A proline set in a helical stretch, with small nonpolar and acidic side chains around it, marks the binding site on the target, a DUF190 domain-containing protein from Actinomycetes. The binder is a 118-residue nanobody. All structures and binding changes here are computed predictions, not measurements.

Target sequence: MKLSGPARRLSIFIGESDQHHHEPLYHEIVRRARNAGLAGASVFRGIEGYGASSHIHTTRILSLSEDLPLVVIIVDTEAKIEAFLPQLDELIGEGLVIIDDVEVIKYVGRKPEPGSEPGPEGDDAAAHRRHRWGRS

Starting nanobody: EVQLQASGGGLVQPGGSLRLSCAASGIIVSNNVMSWYRQAPGKQREVVATISLSGSLYYQDSVEGRFTISRDMAKNTVYLQMNSLKPEDTAVYFCNAFRRRGGFKNYWGQGTQVTVSS

Structure prediction before any mutation:
């Protein structure tokens, strides 16, 4: 599989404390992206922000929680991104989702050699962490 | 107003074939991202195949080479041709239409059961 040239960048703006069925929403988004075979997903934590509710997410003044703004960024082909979007409608009750066109210059990873057992996305994969942006 | 009528499920032996149909009304299939999803008992719903607005195709790795999504503009219908069926393909299959522009609109059809067993 190869990811290069024209692609889509999906950017998902949510709160760190947002949840889906008793689990952090950002984690559920990343899990679903991995299960959908997307090339990678990265979560970035902001230091301050607000959204449609005009509620300020910050650690600065009266906020002692870890409810900071997050952005989940996913880059993949048009078809894979569009196949993923319906799941976001199910997950995102409040937040911002945008798509823009990008050009992928380089996306590389290492394939396991025959007979080696790096942790694939199976039951045992949870014991090993890998850079997600380097997989396809 | 919007209706997605999925049909074509049934019981089939391993190695067999089925063709699912999703007749749409209230939307135009070429103006939406059209997908087939499936959900096995006790599992989360997963995307199986998608045809994008531009006509680009996506398939889940486990079905690529065996399943084909297509659309018929004249009949406003989306199909999923499923060949070389395996017991692992047993699930309820759902047709989905997703409108990206003008605010997200996510339309689901009723499921149709596909059972692959000997």
């Amino acid at each position: 599989m190869k990811l290069s040239g024209p692609a889509r960048r999906l950017s998902i703006f949510i709160g760190e404390s947002d949840q889906h069925h008793h689990e952090p929403l950002y984690h559920e988004i990343v899990r679903r992206a991995r299960n959908a075979g997307l090339a990678g997903a990265s979560v970035f934590r902001g230091i301050e922000g607000y959204g449609a509710s005009s509620h300020i997410h910050t650690t600065r003044i009266l906020s002692l929680s870890e409810d900071l703004p997050l952005v989940v960024i996913i880059v993949d082909t048009e078809a894979k991104i569009e196949a993923f979007l319906p799941q976001l409608d199910e997950l995102i009750g409040e937040g911002l989702v945008i798509i823009d066109d990008v050009e992928v210059i380089k996306y590389v990873g290492r394939k396991p050699e025959p007979g080696s057992e790096p942790g694939p996305e199976g039951d045992d994969a949870a014991a090993h962490r890998r850079h997600r942006w380097g997989r396809s | 107003e919007v209706q997605l009528q999925a049909s074509g499920g049934g019981l089939v032996q391993p190695g067999g074939s089925l063709r699912l149909s999703c007749a749409a009304s209230g939307i135009i299939v070429s103006n939406n991202v059209m997908s087939w999803y499936r959900q096995a008992p006790g599992k989360q719903r997963e995307v199986v195949a998608t045809i994008s607005l531009s006509g680009s195709l996506y398939y889940q790795d486990s079905v690529e080479g065996r399943f084909t999504i297509s659309r018929d503009m004249a009949k406003n219908t989306v199909y999923l041709q499923m060949n070389s069926l395996k017991p692992e393909d047993t699930a309820v299959y759902f047709c989905n239409a997703f409108r990206r522009r003008g605010g997200f609109k996510n339309y689901w059809g009723q499921g149709t059961q596909v059972t692959v067993s000997s």

Numbering runs sequentially along each chain, not by an antibody scheme, which makes the target's proline P86. Substitutions are always in the binder and are made on the working design, the best one so far.

Q: Does T50P make this a better or a worse binder?

A: A worse one, by prediction. T50 in CDR2 rests against target A83. The variant cannot be placed reliably on the target, so its contacts are unknown. Proline lacks a backbone NH and restricts the chain, and may distort this part of the nanobody.

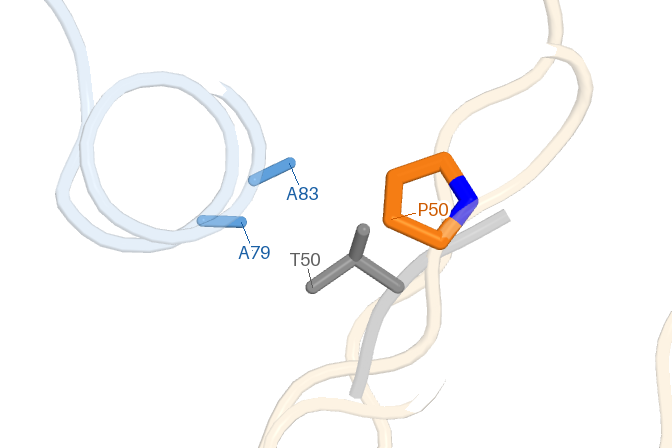
T50P near target A79 and A83, with the old side chain gray, the new one orange and target residues blue. Each close-up shows one of several predicted models, with close polar atoms joined by dashes; some don't hold up in repeat predictions, and the text doesn't count them.

Q: Assume T50N+S54M+F98Y+R100E is introduced. Is binding predicted to drop?

A: Yes, it is predicted to drop. Beforehand, binder T50 touches target A83, S54 hydrogen-bonds to target E78, and F98 lies against target L85 and P86. Binder R100 forms a salt bridge with target E82. No dependable structure results. Reversing that charge could repel E82, but the four substitutions cannot be separated.

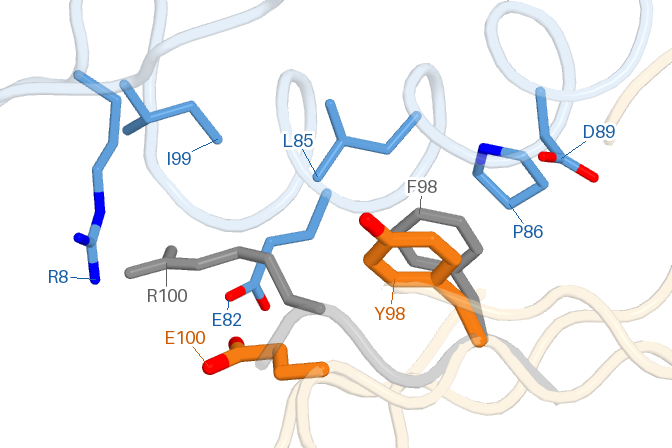
R100E and F98Y, overlaid on the earlier pose, with target R8, E82, L85, P86, D89 and I99.

Q: Does S54E+L57D+F98N+F104W impair binding?

A: Yes, predicted binding is impaired. Besides altering binder S54 and F98, it changes L57, which grazes target A79, and F104, which leans on target V97. The new contacts are uncertain. Acid added near target E78 and a polar amide facing L85 and P86 are both plausible costs.

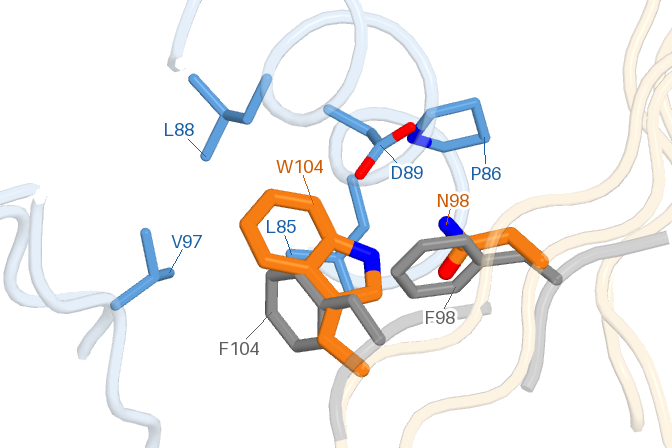
F104W and F98N with target L85, P86, L88, D89 and V97.

Q: Which direction does binding move with V33N+R100W?

A: Downward, in the model. V33 in CDR1 touches target E82, while R100 in CDR3 pairs with that glutamate and lies along target L85 and I99. The variant has no trustworthy pose. Tryptophan cannot form the salt bridge, though the asparagine may share the blame.

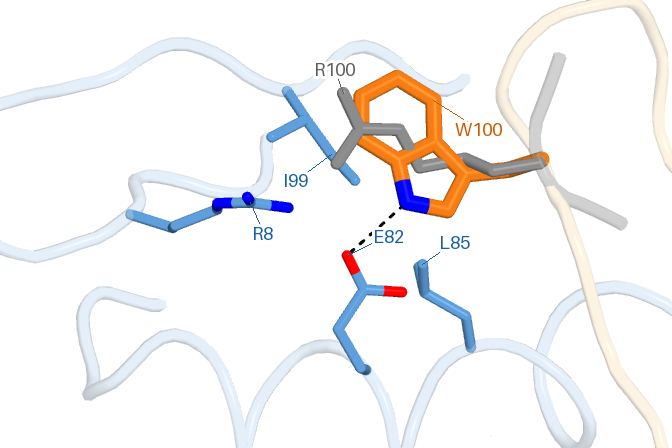
R100W with target R8, E82, L85 and I99.

Q: Does S52D favor or disfavor binding?

A: It is predicted to disfavor binding. Binder S52 sits just within reach of target E78 and E82. The aspartate's placement is unresolved, but repulsion from these two glutamates is a likely explanation.

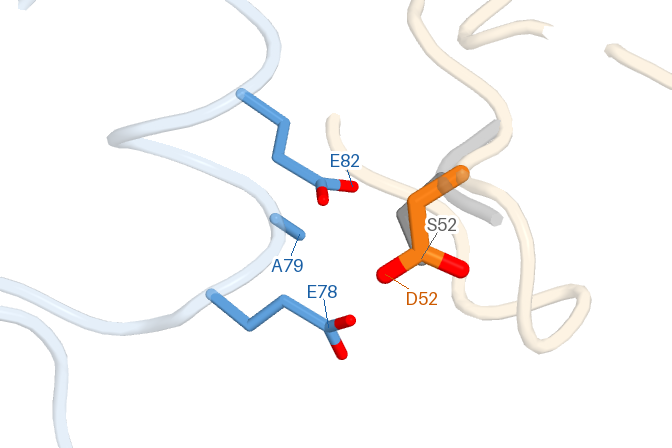
S52D, overlaid on the earlier pose, with target E78, A79 and E82.

Q: Assess whether Y58F damages binding.

A: It does; computed binding suffers. Binder Y58 hydrogen-bonds to the backbone of target A36 and rests against A79, K80 and A83. Phenylalanine lacks only the hydroxyl, so even without a reliable new structure, the result suggests that this hydrogen bond matters.

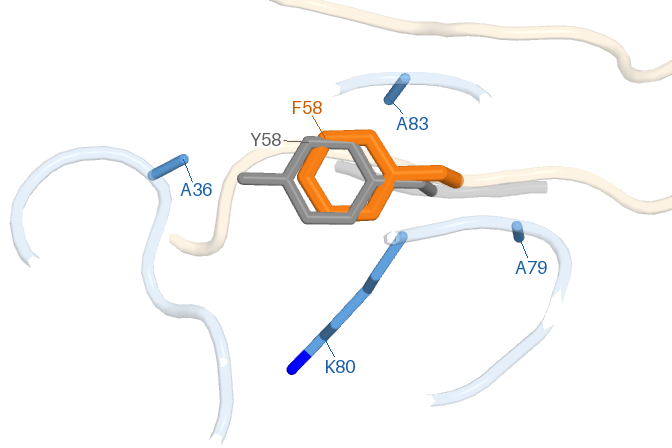
Y58F with target A36, A79, K80 and A83.

Q: Is the binder better or worse with L53K?

A: Worse, as modelled, so the starting nanobody remains the working design. Binder L53 hydrogen-bonds to target E82 through its backbone, which lysine could also do. A positive charge might even seem welcome there. The variant's pose is uncertain, and the known contacts do not explain the loss.

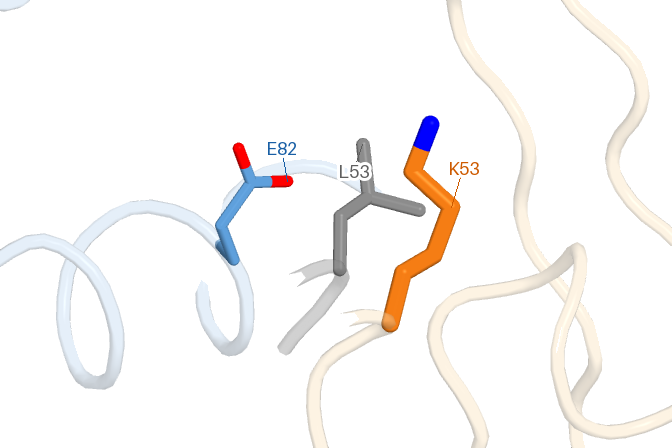
L53K beside target E82.

Q: Suppose F98L+R100L is introduced. Is binding expected to drop?

A: No, it is expected to rise sharply, and this becomes the working design. Binder L98 covers target L85 and P86, as the phenylalanine does. Binder L100 simply touches target E82, giving up the salt bridge and the contacts with L85 and I99, but also removing a positive charge near target R8.

Elsewhere, binder S52 gains a hydrogen bond to target E78 and contact with A79, and binder F104 settles against target D89. The smaller side chains may let the loops seat better, but neither substitution can be credited alone.

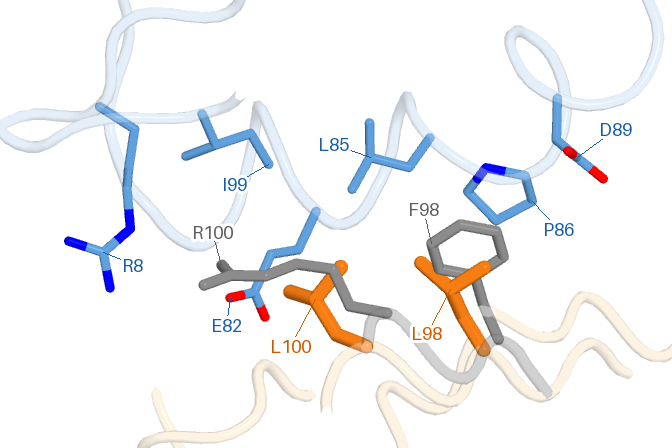
R100L and F98L with target R8, E82, L85, P86, D89 and I99.

Q: Does S35K+S52E impair binding?

A: Yes, severely, in the prediction. Binder S35 only brushes target A83, while S52 now hydrogen-bonds to target E78 and fits against E78 and A79. No reliable complex emerges. Glutamate at binder position 52 probably meets the same repulsion as aspartate, and the long lysine may crowd the interface.

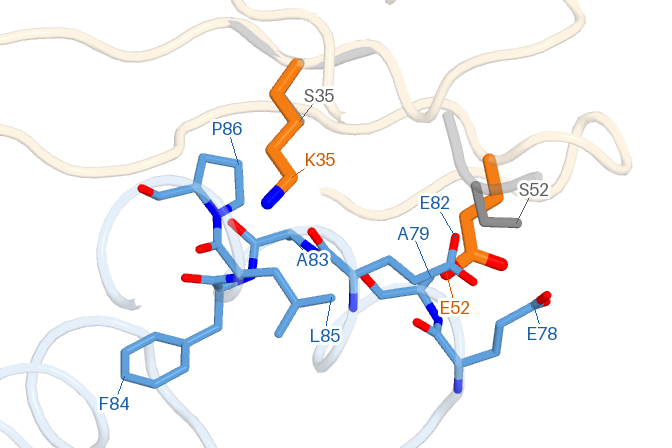
S52E and S35K, overlaid on the earlier pose, with target residues including E78, A79, E82 and A83.

Q: Which way does binding move with S54D+S56D+Y58S+L98T?

A: Steeply downward, by computation. Binder S54 hydrogen-bonds to target E78 and S56 lies close to it, so both aspartates would face an acid. Serine is probably too short to replace Y58's bond to target A36, and threonine offers target L85 and P86 less nonpolar surface. With no credible pose, any of these could contribute.

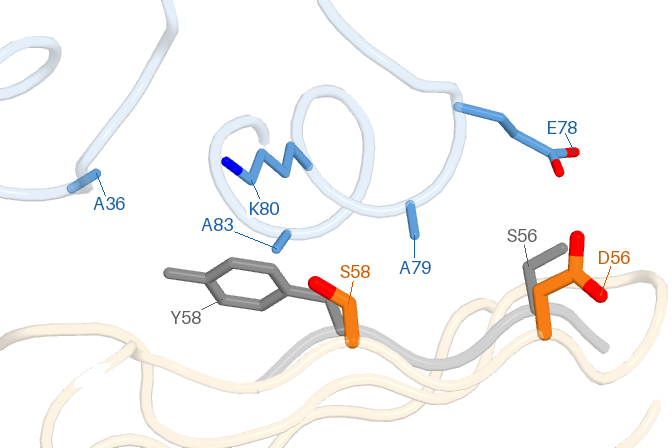
Y58S and S56D, overlaid on the earlier pose, with target A36, E78, A79, K80 and A83.

Q: Comment on whether V33A favors or disfavors binding.

A: It favors predicted binding and joins the working design. Both valine and alanine touch target E82, so the contacts do not explain the gain. A smaller side chain may leave the glutamate more room.

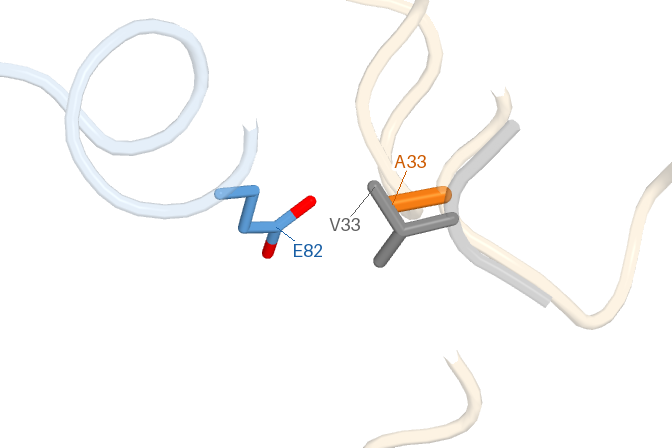
V33A beside target E82.

Q: Assess whether I28T+L53S+L100R+K105G damages binding.

A: It doesn't; modelled binding improves, and all four substitutions are carried forward. Binder S53 keeps the backbone hydrogen bond to target E82 and adds one from its hydroxyl. Where L100 only touches target E82, the restored R100 regains the salt bridge and reaches target L85 and I99, though it again approaches R8.

Binder positions 28 and 105 make no lasting target contact before or after. Better polar pairing with target E82 is a reasonable explanation, but no substitution is tested alone.

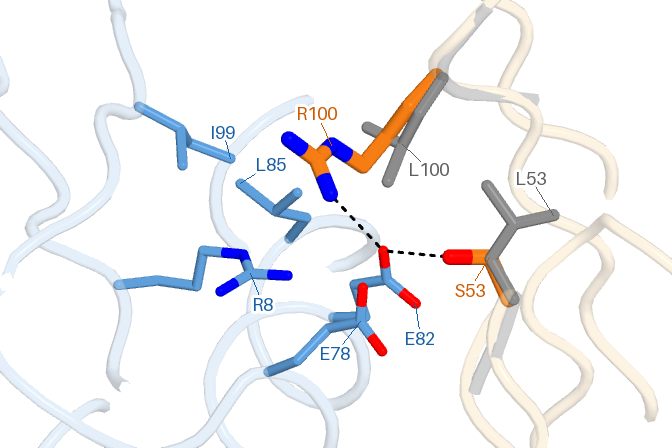
L100R and L53S with target R8, E78, E82, L85 and I99.

Q: Does L57F give a better or a worse binder?

A: Neither; predicted binding stays comparable, and the working design keeps L57. Both side chains only skim target A79, so the ring apparently finds little to engage.

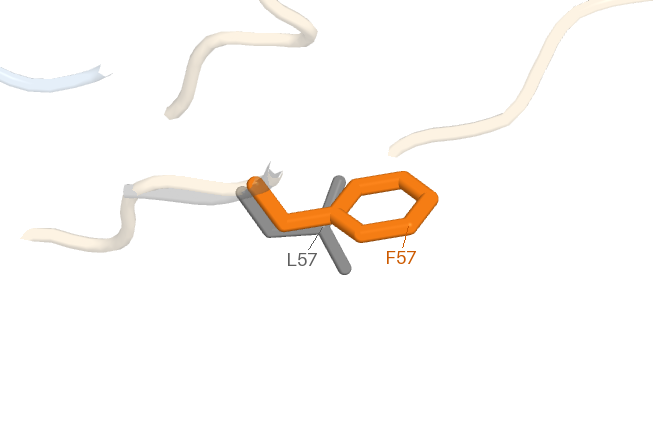
L57F, with no target residue near enough to be drawn.

Q: Assume S53H+Y58G+R100H+N106K is introduced. Is binding predicted to drop?

A: Yes, it is predicted to drop greatly. In the working design, S53 and R100 hold target E82, and Y58 bonds to target A36. Binder N106 touches and hydrogen-bonds to both target P86, at its backbone, and D89. The variant cannot be positioned with confidence. Glycine removes the tyrosine's ring and hydroxyl, mostly neutral histidine is a poor salt-bridge partner, and lysine cannot mimic an amide, so several losses may add up.

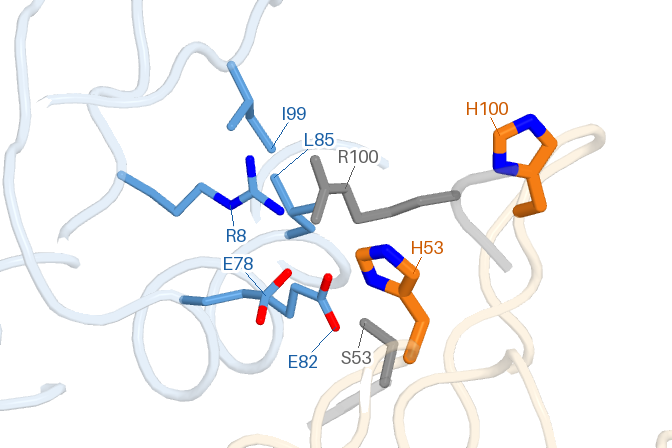
S53H and R100H with target R8, E78, E82, L85 and I99.

Q: Does A33I+S53L+L98F+R100Y impair binding?

A: Yes, computed binding is impaired, and the working design stands. Binder I33 still touches target E82. L53 keeps the backbone bond to that glutamate but trades the hydroxyl's bond for simple packing. Binder Y100 retains contact with target L85 and I99, but replaces the salt bridge with a hydrogen bond. Binder F98 reaches target D89 as well as L85 and P86.

Elsewhere, binder Y37 gains a hydrogen bond to the backbone of target Q87, while S52 loses its bond to target E78 and N106 its packing against target P86. The bulkier set may shift the loops, costing more than the added contacts repay.

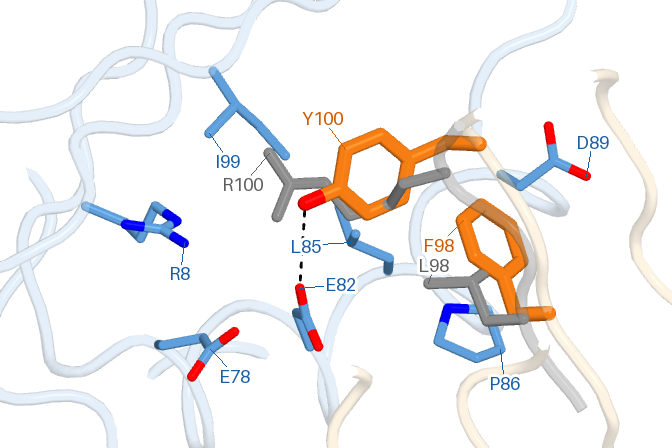
R100Y and L98F with target residues including R8, E82, L85, P86, D89 and I99.

The best design overall is the starting nanobody with I28T+V33A+L53S+F98L+K105G, and it is predicted to bind far better than the start, with a confidently modelled interface.

Final sequence: EVQLQASGGGLVQPGGSLRLSCAASGITVSNNAMSWYRQAPGKQREVVATISSSGSLYYQDSVEGRFTISRDMAKNTVYLQMNSLKPEDTAVYFCNALRRRGGFGNYWGQGTQVTVSS

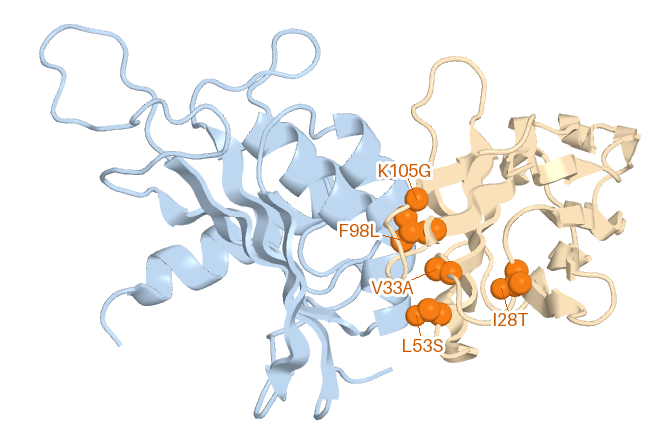
The final complex, with the target pale blue, the binder pale orange and side chains that differ from the start as orange spheres.

The predictions favor a binder that gives the target's glutamates polar partners and covers the nonpolar patch around its proline. In CDR2, that means serines at 52 and 54 for target E78, serine at 53 for target E82, threonine at 50 against target A83, and tyrosine at 58, with its hydroxyl, for the backbone of target A36. Small alanine suits binder position 33.

In CDR3, the favored combination is leucine at 98 over target L85 and P86, arginine at 100 for target E82, and asparagine at 106 for target P86 and D89. These preferences rest on grouped substitutions, and leucine also serves at 100. The binder's framework completes the interface, with Y37 at target A83 and P86, Q44 at target E28 and R31, and R45 and W108 at target E90.

The predictions disfavor acidic side chains facing target E78 and E82, most clearly at binder position 52, as well as proline at 50, lysine at 53 and loss of the tyrosine at 58.